# Fitting a nanobody to a mixed surface on phosphoglycolate phosphatase

A surface that mixes oily and charged side chains asks two things of a binder at once. The oily groups gain from being covered, while the charged ones pay for losing their water unless they receive a polar partner in exchange. The site considered here, on a phosphoglycolate phosphatase from Clostridium, posed that problem: aromatic and aliphatic residues, mostly on helices, lay among glutamates, aspartates and lysines.

The binder was a nanobody of 116 residues. All structures and binding effects described here came from a model, and experiments might show something different.

The target sequence, which may be one domain of the enzyme: MKNTKCILFDCMETLIDMTELPKFEDYALWAYHGAELEDYWKDFHEFLEEYIYSKDIIEKFIISSKEYDLSEIFKIMAKRKTKDNFLIEYIFKKLMNNYWKNYKDKCYVRSDVSKTLHKLSDKYDLGIVSNFKVKSGVEDLLNSTSIAHYFKNIVVSINVGWRKPNENIYKTALDYFKFKPKEVLFVGDDYINDYVQPRKLGLNSIILDRYNKYKYIKHRISNFYELEYYIK

The starting nanobody: EVQLVESGGGLVQAGGSLRLSCAASGSTVANRFGGWYRQAPGKQRVVVASIYSYGGLYYSNSVKGRFTISRDNAKNTVYLQMNSLKPEDTAVYYCWLYDDYHERYWGQGTQVTVSS

Predicted structure:
Amino acid sequence: MKNTKCILFDCMETLIDMTELPKFEDYALWAYHGAELEDYWKDFHEFLEEYIYSKDIIEKFIISSKEYDLSEIFKIMAKRKTKDNFLIEYIFKKLMNNYWKNYKDKCYVRSDVSKTLHKLSDKYDLGIVSNFKVKSGVEDLLNSTSIAHYFKNIVVSINVGWRKPNENIYKTALDYFKFKPKEVLFVGDDYINDYVQPRKLGLNSIILDRYNKYKYIKHRISNFYELEYYIK
Amino acid sequence: EVQLVESGGGLVQAGGSLRLSCAASGSTVANRFGGWYRQAPGKQRVVVASIYSYGGLYYSNSVKGRFTISRDNAKNTVYLQMNSLKPEDTAVYYCWLYDDYHERYWGQGTQVTVSS
Repeated sequence: MKNTKCILFDCMETLIDMTELPKFEDYALWAYHGAELEDYWKDFHEFLEEYIYSKDIIEKFIISSKEYDLSEIFKIMAKRKTKDNFLIEYIFKKLMNNYWKNYKDKCYVRSDVSKTLHKLSDKYDLGIVSNFKVKSGVEDLLNSTSIAHYFKNIVVSINVGWRKPNENIYKTALDYFKFKPKEVLFVGDDYINDYVQPRKLGLNSIILDRYNKYKYIKHRISNFYELEYYIK
Repeated sequence: EVQLVESGGGLVQAGGSLRLSCAASGSTVANRFGGWYRQAPGKQRVVVASIYSYGGLYYSNSVKGRFTISRDNAKNTVYLQMNSLKPEDTAVYYCWLYDDYHERYWGQGTQVTVSS
């Protein structure tokens, strides 16, 4: 870790937290509640069952680690209600906008994260490698939480087409920065995606283990601010 | 890894009762979205009952008033109490559960046969 020139971060639950983590049905609830689309789905139960059905349709054709856009679920749901292309677009965009407003309203950055990023940005090139199903979503969150300016490159699975642990998403970030793999440190909270897989690609990695889940992992921190002292 | 194991199926006379159990390992059932689907011969799998993460319940119209879904967090088990059984309830019953990563897991299924 003494050779570190670049730090790649996971986004959600590493840099950006939520006041409440979504349960499965929240992805549907946050789209439906307040969208004023009762003419198409009379209640949330009907909406949720059609959300599950539509999600299953998409995932039937998804190969391992291939990414897809959340809005495709809502587009299928809209197409099941009407053949009018204008109404289809109106419905799924209304669902996506409502979903994103509700998701974004729950996101925040802890002060120790902001302070640590400021210090690290003086010494290291910083980047993001995130699995996310909303186009421009990670960028919007980083801007709304005032930490976007710390990062020279933001790689998101929805733009690459592949999610962690598929090697292509990591390689996209490595191709931008041009550092040797051993000069790159990966930091995140997911054991496979953010600790194991980066090491298989020749990167260094540290797991952020805020809940003491990985006591036996050699390279771990409990708090984000520890990262500044760990890299030295 | 999450594993779901159903039990309690069998042959029963119309009007009878059965209690299905779904024991989970590798994940808790507490505060999880889960439920029961069934598949009659030659038919698609359809929802029977659901229990939402926040405690709400759903029943399909065909079973409402006759079936009750519940969970016992201490035993890490989801139940389906089936009363007033009809031959139309004959199916393989599958439990399912979403984990913290929003992945859905299925049990192996348990046969319920209701004779007239």

Residues are numbered sequentially along each chain, without an antibody numbering scheme. CDR1, CDR2 and CDR3 are the nanobody's binding loops. A script chose the edits, and each variant was made from and compared with the best design so far, called the parent.

1. Tryptophan in place of Tyr52, in the nanobody's CDR2, made predicted binding weaker. The tyrosine had donated or accepted a hydrogen bond with the target's His45 and rested against its Leu48. Tryptophan is bulkier and has no hydroxyl, so it may have suited neither role, although the variant could not be placed reliably enough to tell. The edit was dropped.

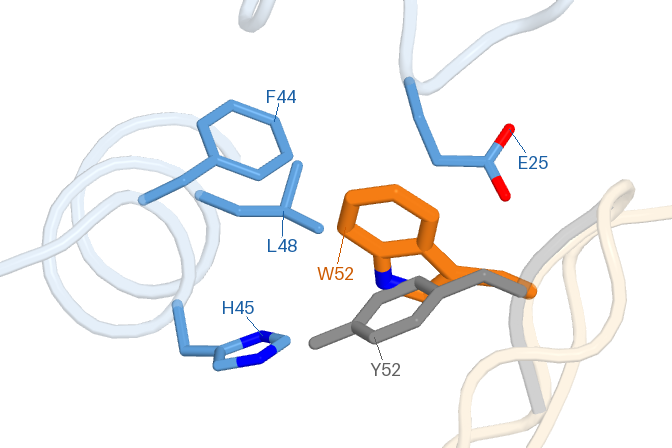
Tryptophan in place of Tyr52, with the old side chain in gray, the new one in orange, and target residues Glu25, Phe44, His45 and Leu48 in blue. Dashes in these pictures mark polar contacts in a single prediction; the discussion ignores those that don't recur across predictions.

2. With leucine in place of Tyr58 in CDR2 and tryptophan in place of Tyr98 in CDR3, the variant was predicted to bind far worse. In the parent, Tyr58 lay against the target's His45 and Tyr98 against its Phe24. One ring pairing was thus removed and the other given a larger ring. The model found no convincing arrangement for the complex, and either edit could have been responsible.

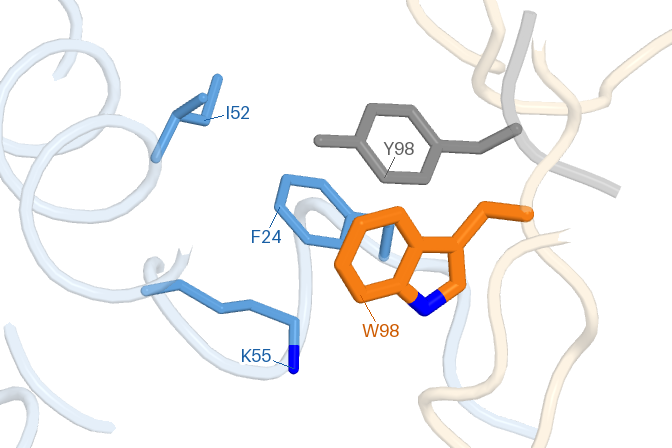
Tryptophan in place of Tyr98, shown with target residues Phe24, Ile52 and Lys55.

3. Alanine in place of His102, in CDR3, scored far below the parent in the model. The histidine had nestled against the target's Pro22, Lys23, Phe24 and Tyr27, with hydrogen bonds to the Pro22 backbone and to Tyr27. A methyl group can supply neither the ring's surface nor its polar nitrogens. No dependable binding geometry emerged, and since this edit stood alone, the histidine appeared to be an anchor.

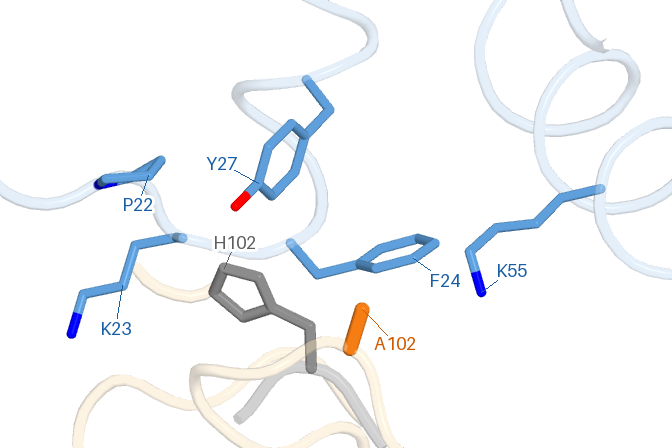
Alanine in place of His102, overlaid on the parent's pose, with target residues Pro22, Lys23, Phe24 and Tyr27.

4. Histidine in place of Ser50 and serine in place of Tyr58, both in CDR2, left the nanobody much less likely to bind, by the model. Ser50 had only grazed the target's Glu49, while Tyr58 had covered part of its His45. The new position of the binder was uncertain. Crowding at 50 and lost ring contact at 58 were both plausible causes, and the pair could not separate them.

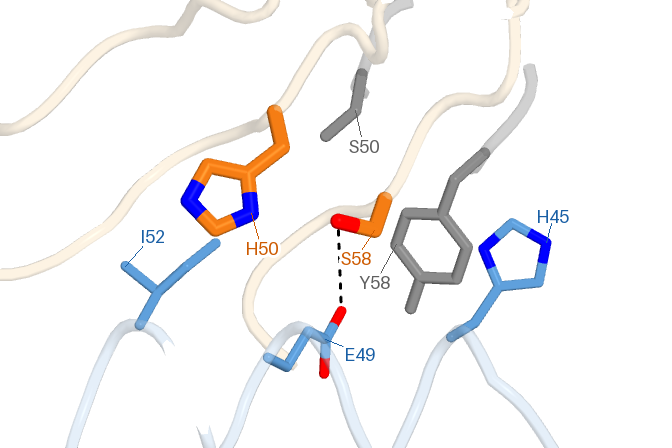
Serine in place of Tyr58 and histidine in place of Ser50, with target residues His45, Glu49 and Ile52.

5. The next variant had phenylalanine in place of Tyr58 and tyrosine in place of His102, and its predicted binding was far weaker. Both edits kept an aromatic ring, yet the model could not settle on a complex. Phenylalanine removed only a hydroxyl from the ring beside the target's His45. Tyrosine is longer than histidine and carries its polar group elsewhere, which may have spoiled the hydrogen bonds to the target's Pro22 and Tyr27, though neither edit was tested separately.

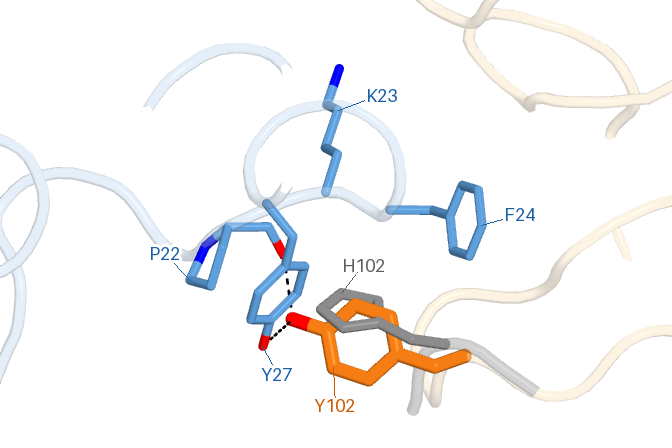
Tyrosine in place of His102, beside target residues Pro22, Lys23, Phe24 and Tyr27.

6. Methionine in place of Tyr58, together with tryptophan in place of Tyr101 in CDR3, was predicted to bind worse. Methionine still leaned on the target's His45, and tryptophan, like the tyrosine before it, only brushed its Lys213. Elsewhere, the nanobody's Tyr54 lost its close packing with the target's Asp26. The binder may have shifted a little, but the contacts at the edited positions did not explain the decline.

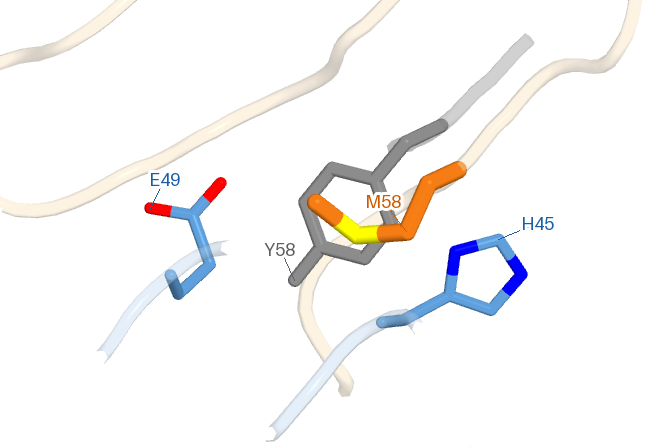
Methionine in place of Tyr58, with target residues His45 and Glu49.

7. Glutamate in place of Phe33 in CDR1, combined with glycine in place of Tyr52, put the variant far below the parent in predicted binding. Phe33 had sat among the target's Phe24, Glu25, Leu48 and Ile52, a largely oily patch with an acid at its edge. A carboxylate there would be expected to pay for burial and to repel Glu25, while glycine removed the ring that reached the target's His45 and Leu48. With no trustworthy structure, both explanations remained inferences.

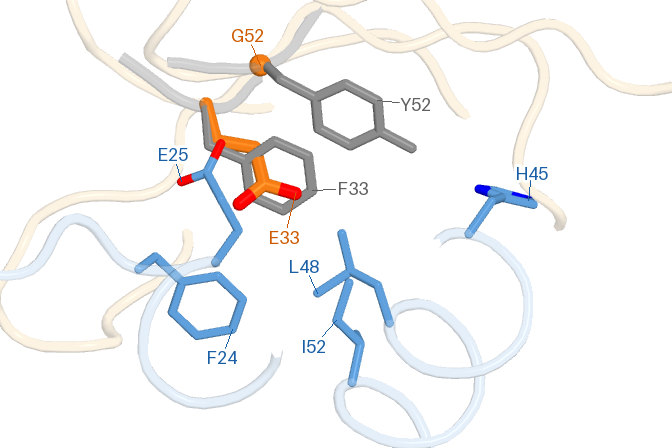
Glutamate in place of Phe33 and glycine in place of Tyr52, overlaid on the parent's pose, with target residues Phe24, Glu25, His45, Leu48 and Ile52.

8. Predicted binding was much weaker with isoleucine in place of Phe33 and leucine in place of Tyr52. These side chains are oily, like the target's Leu48 that both original rings had touched, but they are shorter and branched. Leucine also cannot hydrogen-bond to the target's His45. The model gave no clear placement, suggesting that hydrophobicity alone was insufficient at one or both positions.

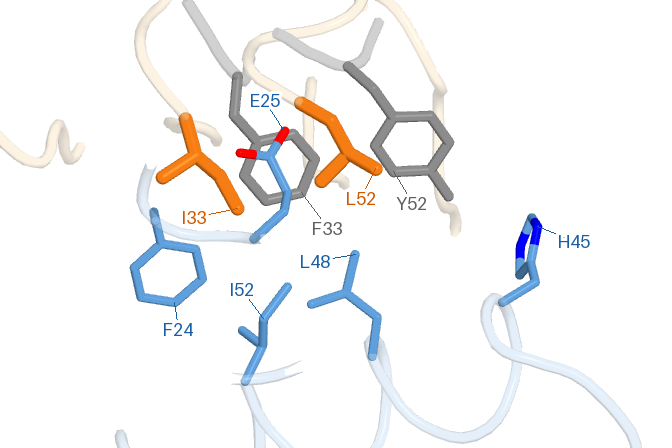
Isoleucine in place of Phe33 and leucine in place of Tyr52, with target residues Phe24, Glu25, His45, Leu48 and Ile52.

9. A variant with leucine in place of Phe33 and serine in place of Tyr54, in CDR2, was far less likely to bind, by the model. Tyr54 had stretched along the target's Lys23 and Asp26 and hydrogen-bonded to the aspartate. Serine keeps a hydroxyl but has little reach, and leucine offers the oily patch less surface than phenylalanine. The complex was poorly defined, so the loss could not be divided between them.

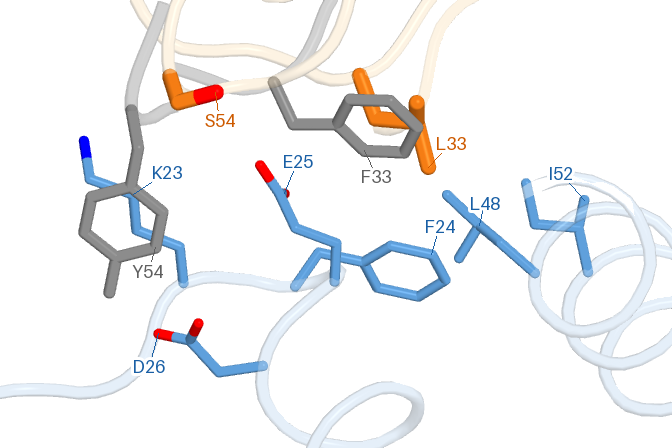
Leucine in place of Phe33 and serine in place of Tyr54, with target residues Lys23, Phe24, Glu25, Asp26, Leu48 and Ile52.

10. Histidine in place of Ser53 in CDR2 and tryptophan in place of His102 gave a far lower prediction of binding. Ser53 had fitted against the target's Lys23 and held its Glu25 through both backbone and side-chain hydrogen bonds. His102 had been closely surrounded by the target's Pro22, Lys23, Phe24 and Tyr27. Each edit added bulk at a snug, polar contact, which may be why no credible arrangement was found.

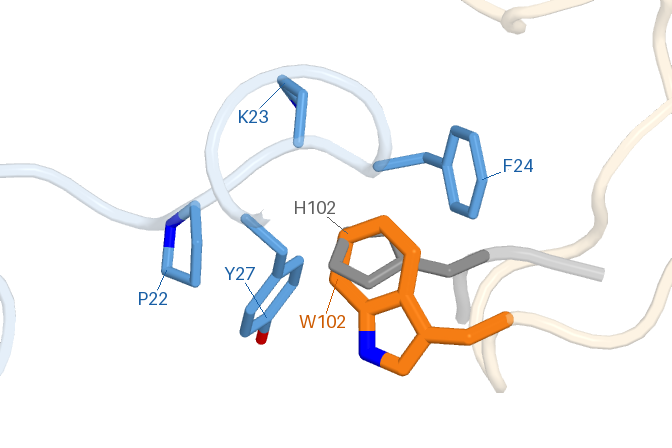
Tryptophan in place of His102, shown with target residues Pro22, Lys23, Phe24 and Tyr27.

11. With glutamine in place of Tyr98 and glycine in place of Tyr101, the nanobody was predicted to bind much worse. Glutamine took away the ring that had met the target's Phe24. Tyr101 had made only glancing contact with its Lys213, but glycine could have loosened CDR3 right beside the nanobody's His102. The model's placement was too uncertain to choose between these ideas, and the starting design remained the parent.

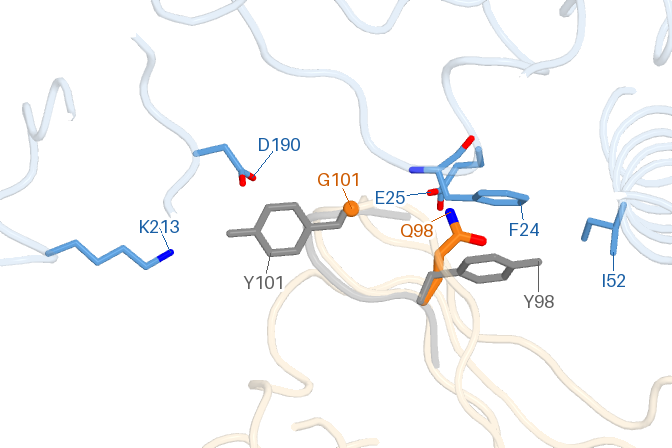
Glutamine in place of Tyr98 and glycine in place of Tyr101, overlaid on the parent's pose, with target residues including Phe24, Ile52 and Lys213.

12. Arginine in place of Tyr54 made predicted binding stronger. The tyrosine had lain along the target's Lys23 and Asp26, offering Asp26 a neutral hydrogen bond. Arginine formed salt bridges with both Asp26 and Glu20. Its long, flexible chain and broad, positively charged tip probably suited these neighboring acids better than a hydroxyl did. This variant became the parent.

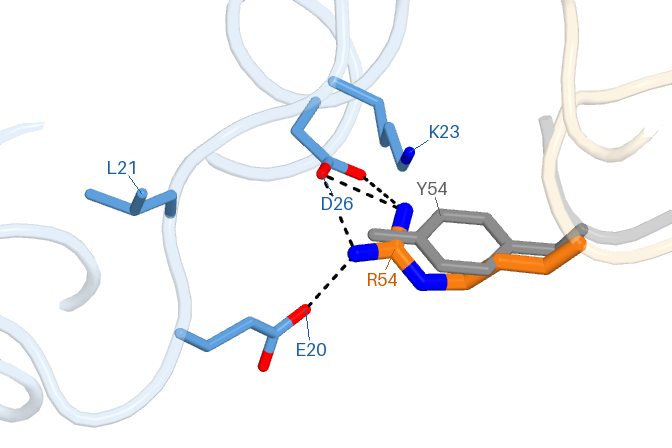
Arginine in place of Tyr54, with target residues Glu20, Leu21, Lys23 and Asp26.

13. Asparagine in place of Ser53 scored far below the new parent in the model. Asparagine can form hydrogen bonds too, but its amide is larger and reaches farther than the serine hydroxyl that had engaged the target's Glu25. The variant yielded no reliable complex. Taken with the earlier histidine at this position, the result suggested that the space beside the target's Lys23 and Glu25 called for something small.

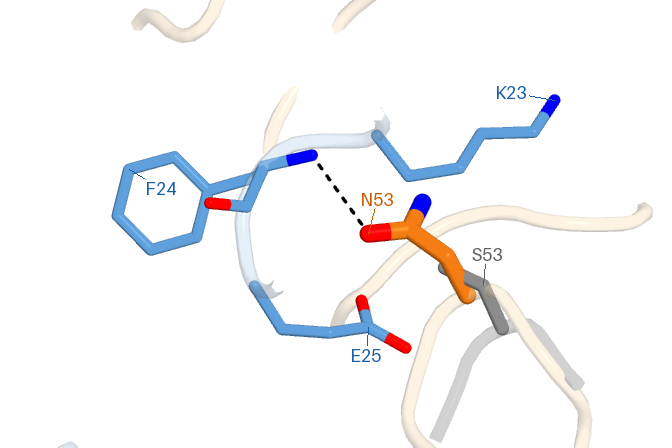
Asparagine in place of Ser53, with target residues Lys23, Phe24 and Glu25.

14. The variant with valine in place of Phe33 was less likely to bind, by the model. Valine still touched the target's Phe24 but no longer reached Glu25, Leu48 or Ile52. The surrounding contacts rearranged: the nanobody's Ser50 and Tyr52 gained hydrogen bonds to the target's Glu49, and Tyr52 settled against His45. Meanwhile the nanobody's Tyr58 lost its packing with His45, and His102 with Lys23. The new bonds apparently did not make up for what was lost with the ring.

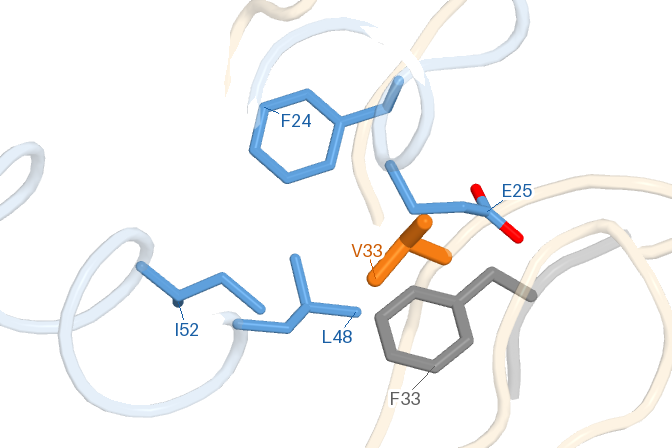
Valine in place of Phe33, with target residues Phe24, Glu25, Leu48 and Ile52.

15. Methionine in place of Asn31, in CDR1, led to far weaker predicted binding. The asparagine had made only marginal contact with the target's Lys23, yet the model could no longer place the binder with confidence. The contacts did not account for so large an effect. Asparagine may have helped to shape the loop that presented the nanobody's Phe33, but that was only a possibility.

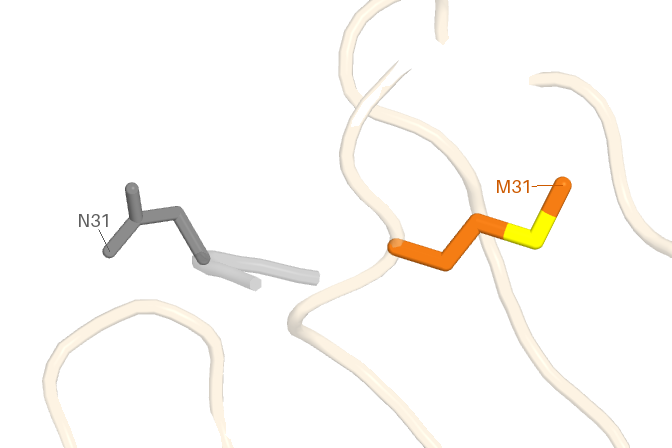
Methionine in place of Asn31, overlaid on the parent's pose, with no target residue near enough to be drawn.

16. Serine in place of Arg54 was predicted to bind far worse. The salt bridges to the target's Glu20 and Asp26 disappeared, leaving only a faint touch on its Glu25. Serine had appeared here before alongside another edit, and this time its effect was isolated. Reach seemed to matter, since tyrosine and arginine could both get to Asp26, with arginine adding a complementary charge. Arg54 stayed.

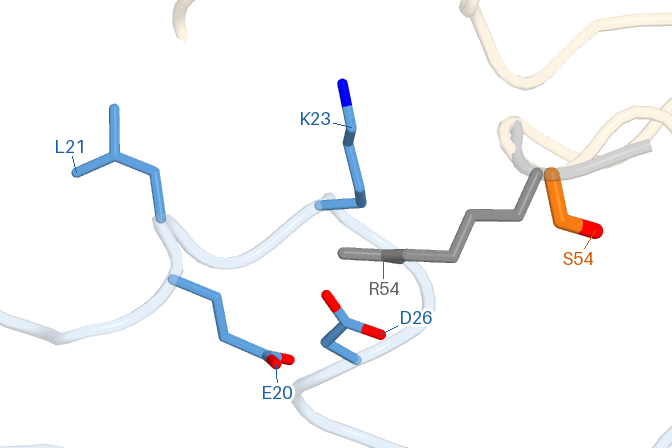
Serine in place of Arg54, with target residues Glu20, Leu21, Lys23 and Asp26.

17. Tyrosine in place of Phe33 and valine in place of Gly34, both in CDR1, scored above the parent in the model. Tyrosine kept the ring against the target's Phe24, Glu25 and Leu48, though no longer against Ile52. Neither glycine nor valine at 34 made lasting contact with the target. Elsewhere, the backbone of the nanobody's Asn31 gained a hydrogen bond to the target's Lys23, and its Tyr52 came to rest against Phe44. Valine may have steadied the scaffold, or tyrosine may have reseated the loop, but neither could be credited alone. Both edits were kept.

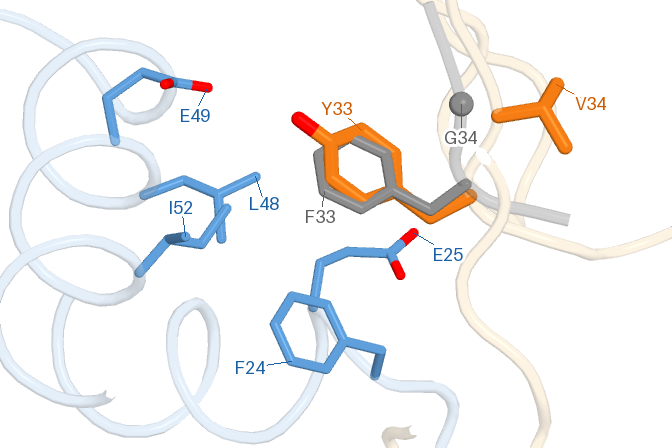
Tyrosine in place of Phe33 and valine in place of Gly34, with target residues Phe24, Glu25, Leu48, Glu49 and Ile52.

That last variant was the best design overall, differing from the start by Tyr33, Val34 and Arg54. It was predicted to bind far better than the starting nanobody, although the model was only moderately confident of its interface.

The final sequence: EVQLVESGGGLVQAGGSLRLSCAASGSTVANRYVGWYRQAPGKQRVVVASIYSRGGLYYSNSVKGRFTISRDNAKNTVYLQMNSLKPEDTAVYYCWLYDDYHERYWGQGTQVTVSS

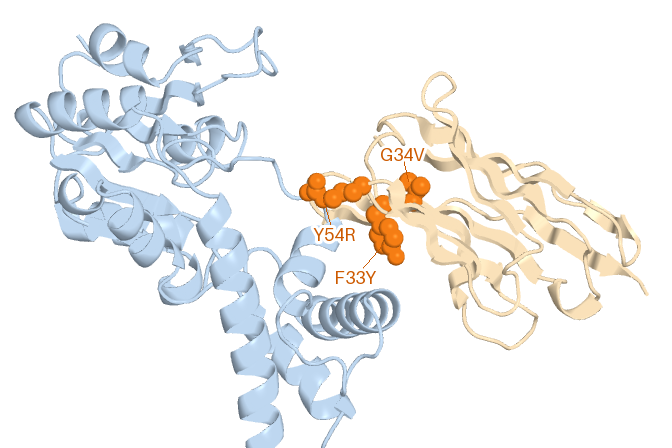
The whole final complex, with the target in pale blue, the nanobody in pale orange and the side chains that differ from the start as orange spheres.

On the oily part of this target, the predictions favored aromatic rings. In the final nanobody, Tyr33 covered the target's Phe24, Glu25 and Leu48, Tyr52 met Phe44 and Leu48, and Tyr98 lay against Phe24. Tyr58 rested on the target's His45 and hydrogen-bonded to it, with the framework's Val47 alongside. The evidence for keeping tyrosine at 58 and 98 was softer, because those positions were only edited in pairs.

At the polar contacts, the predictions favored matching both charge and length. Nanobody position 54 did best with a long, positive side chain that reached the target's Glu20 and Asp26. Arg104, never edited, made a similar salt bridge to the target's Asp56. Position 53 favored a small serine bonded to the target's Glu25, and position 102 a compact histidine against its Lys23, Phe24 and Tyr27. Asn31, whose backbone ended up bonded to the target's Lys23, was also worth keeping.

The predictions argued against shrinking the side chains at nanobody positions 33, 54 or 102, and against enlarging those at 52 or 53. Apparently conservative edits deserved caution too, since a side chain of the same chemical family often seemed to lack the size or shape that this surface required.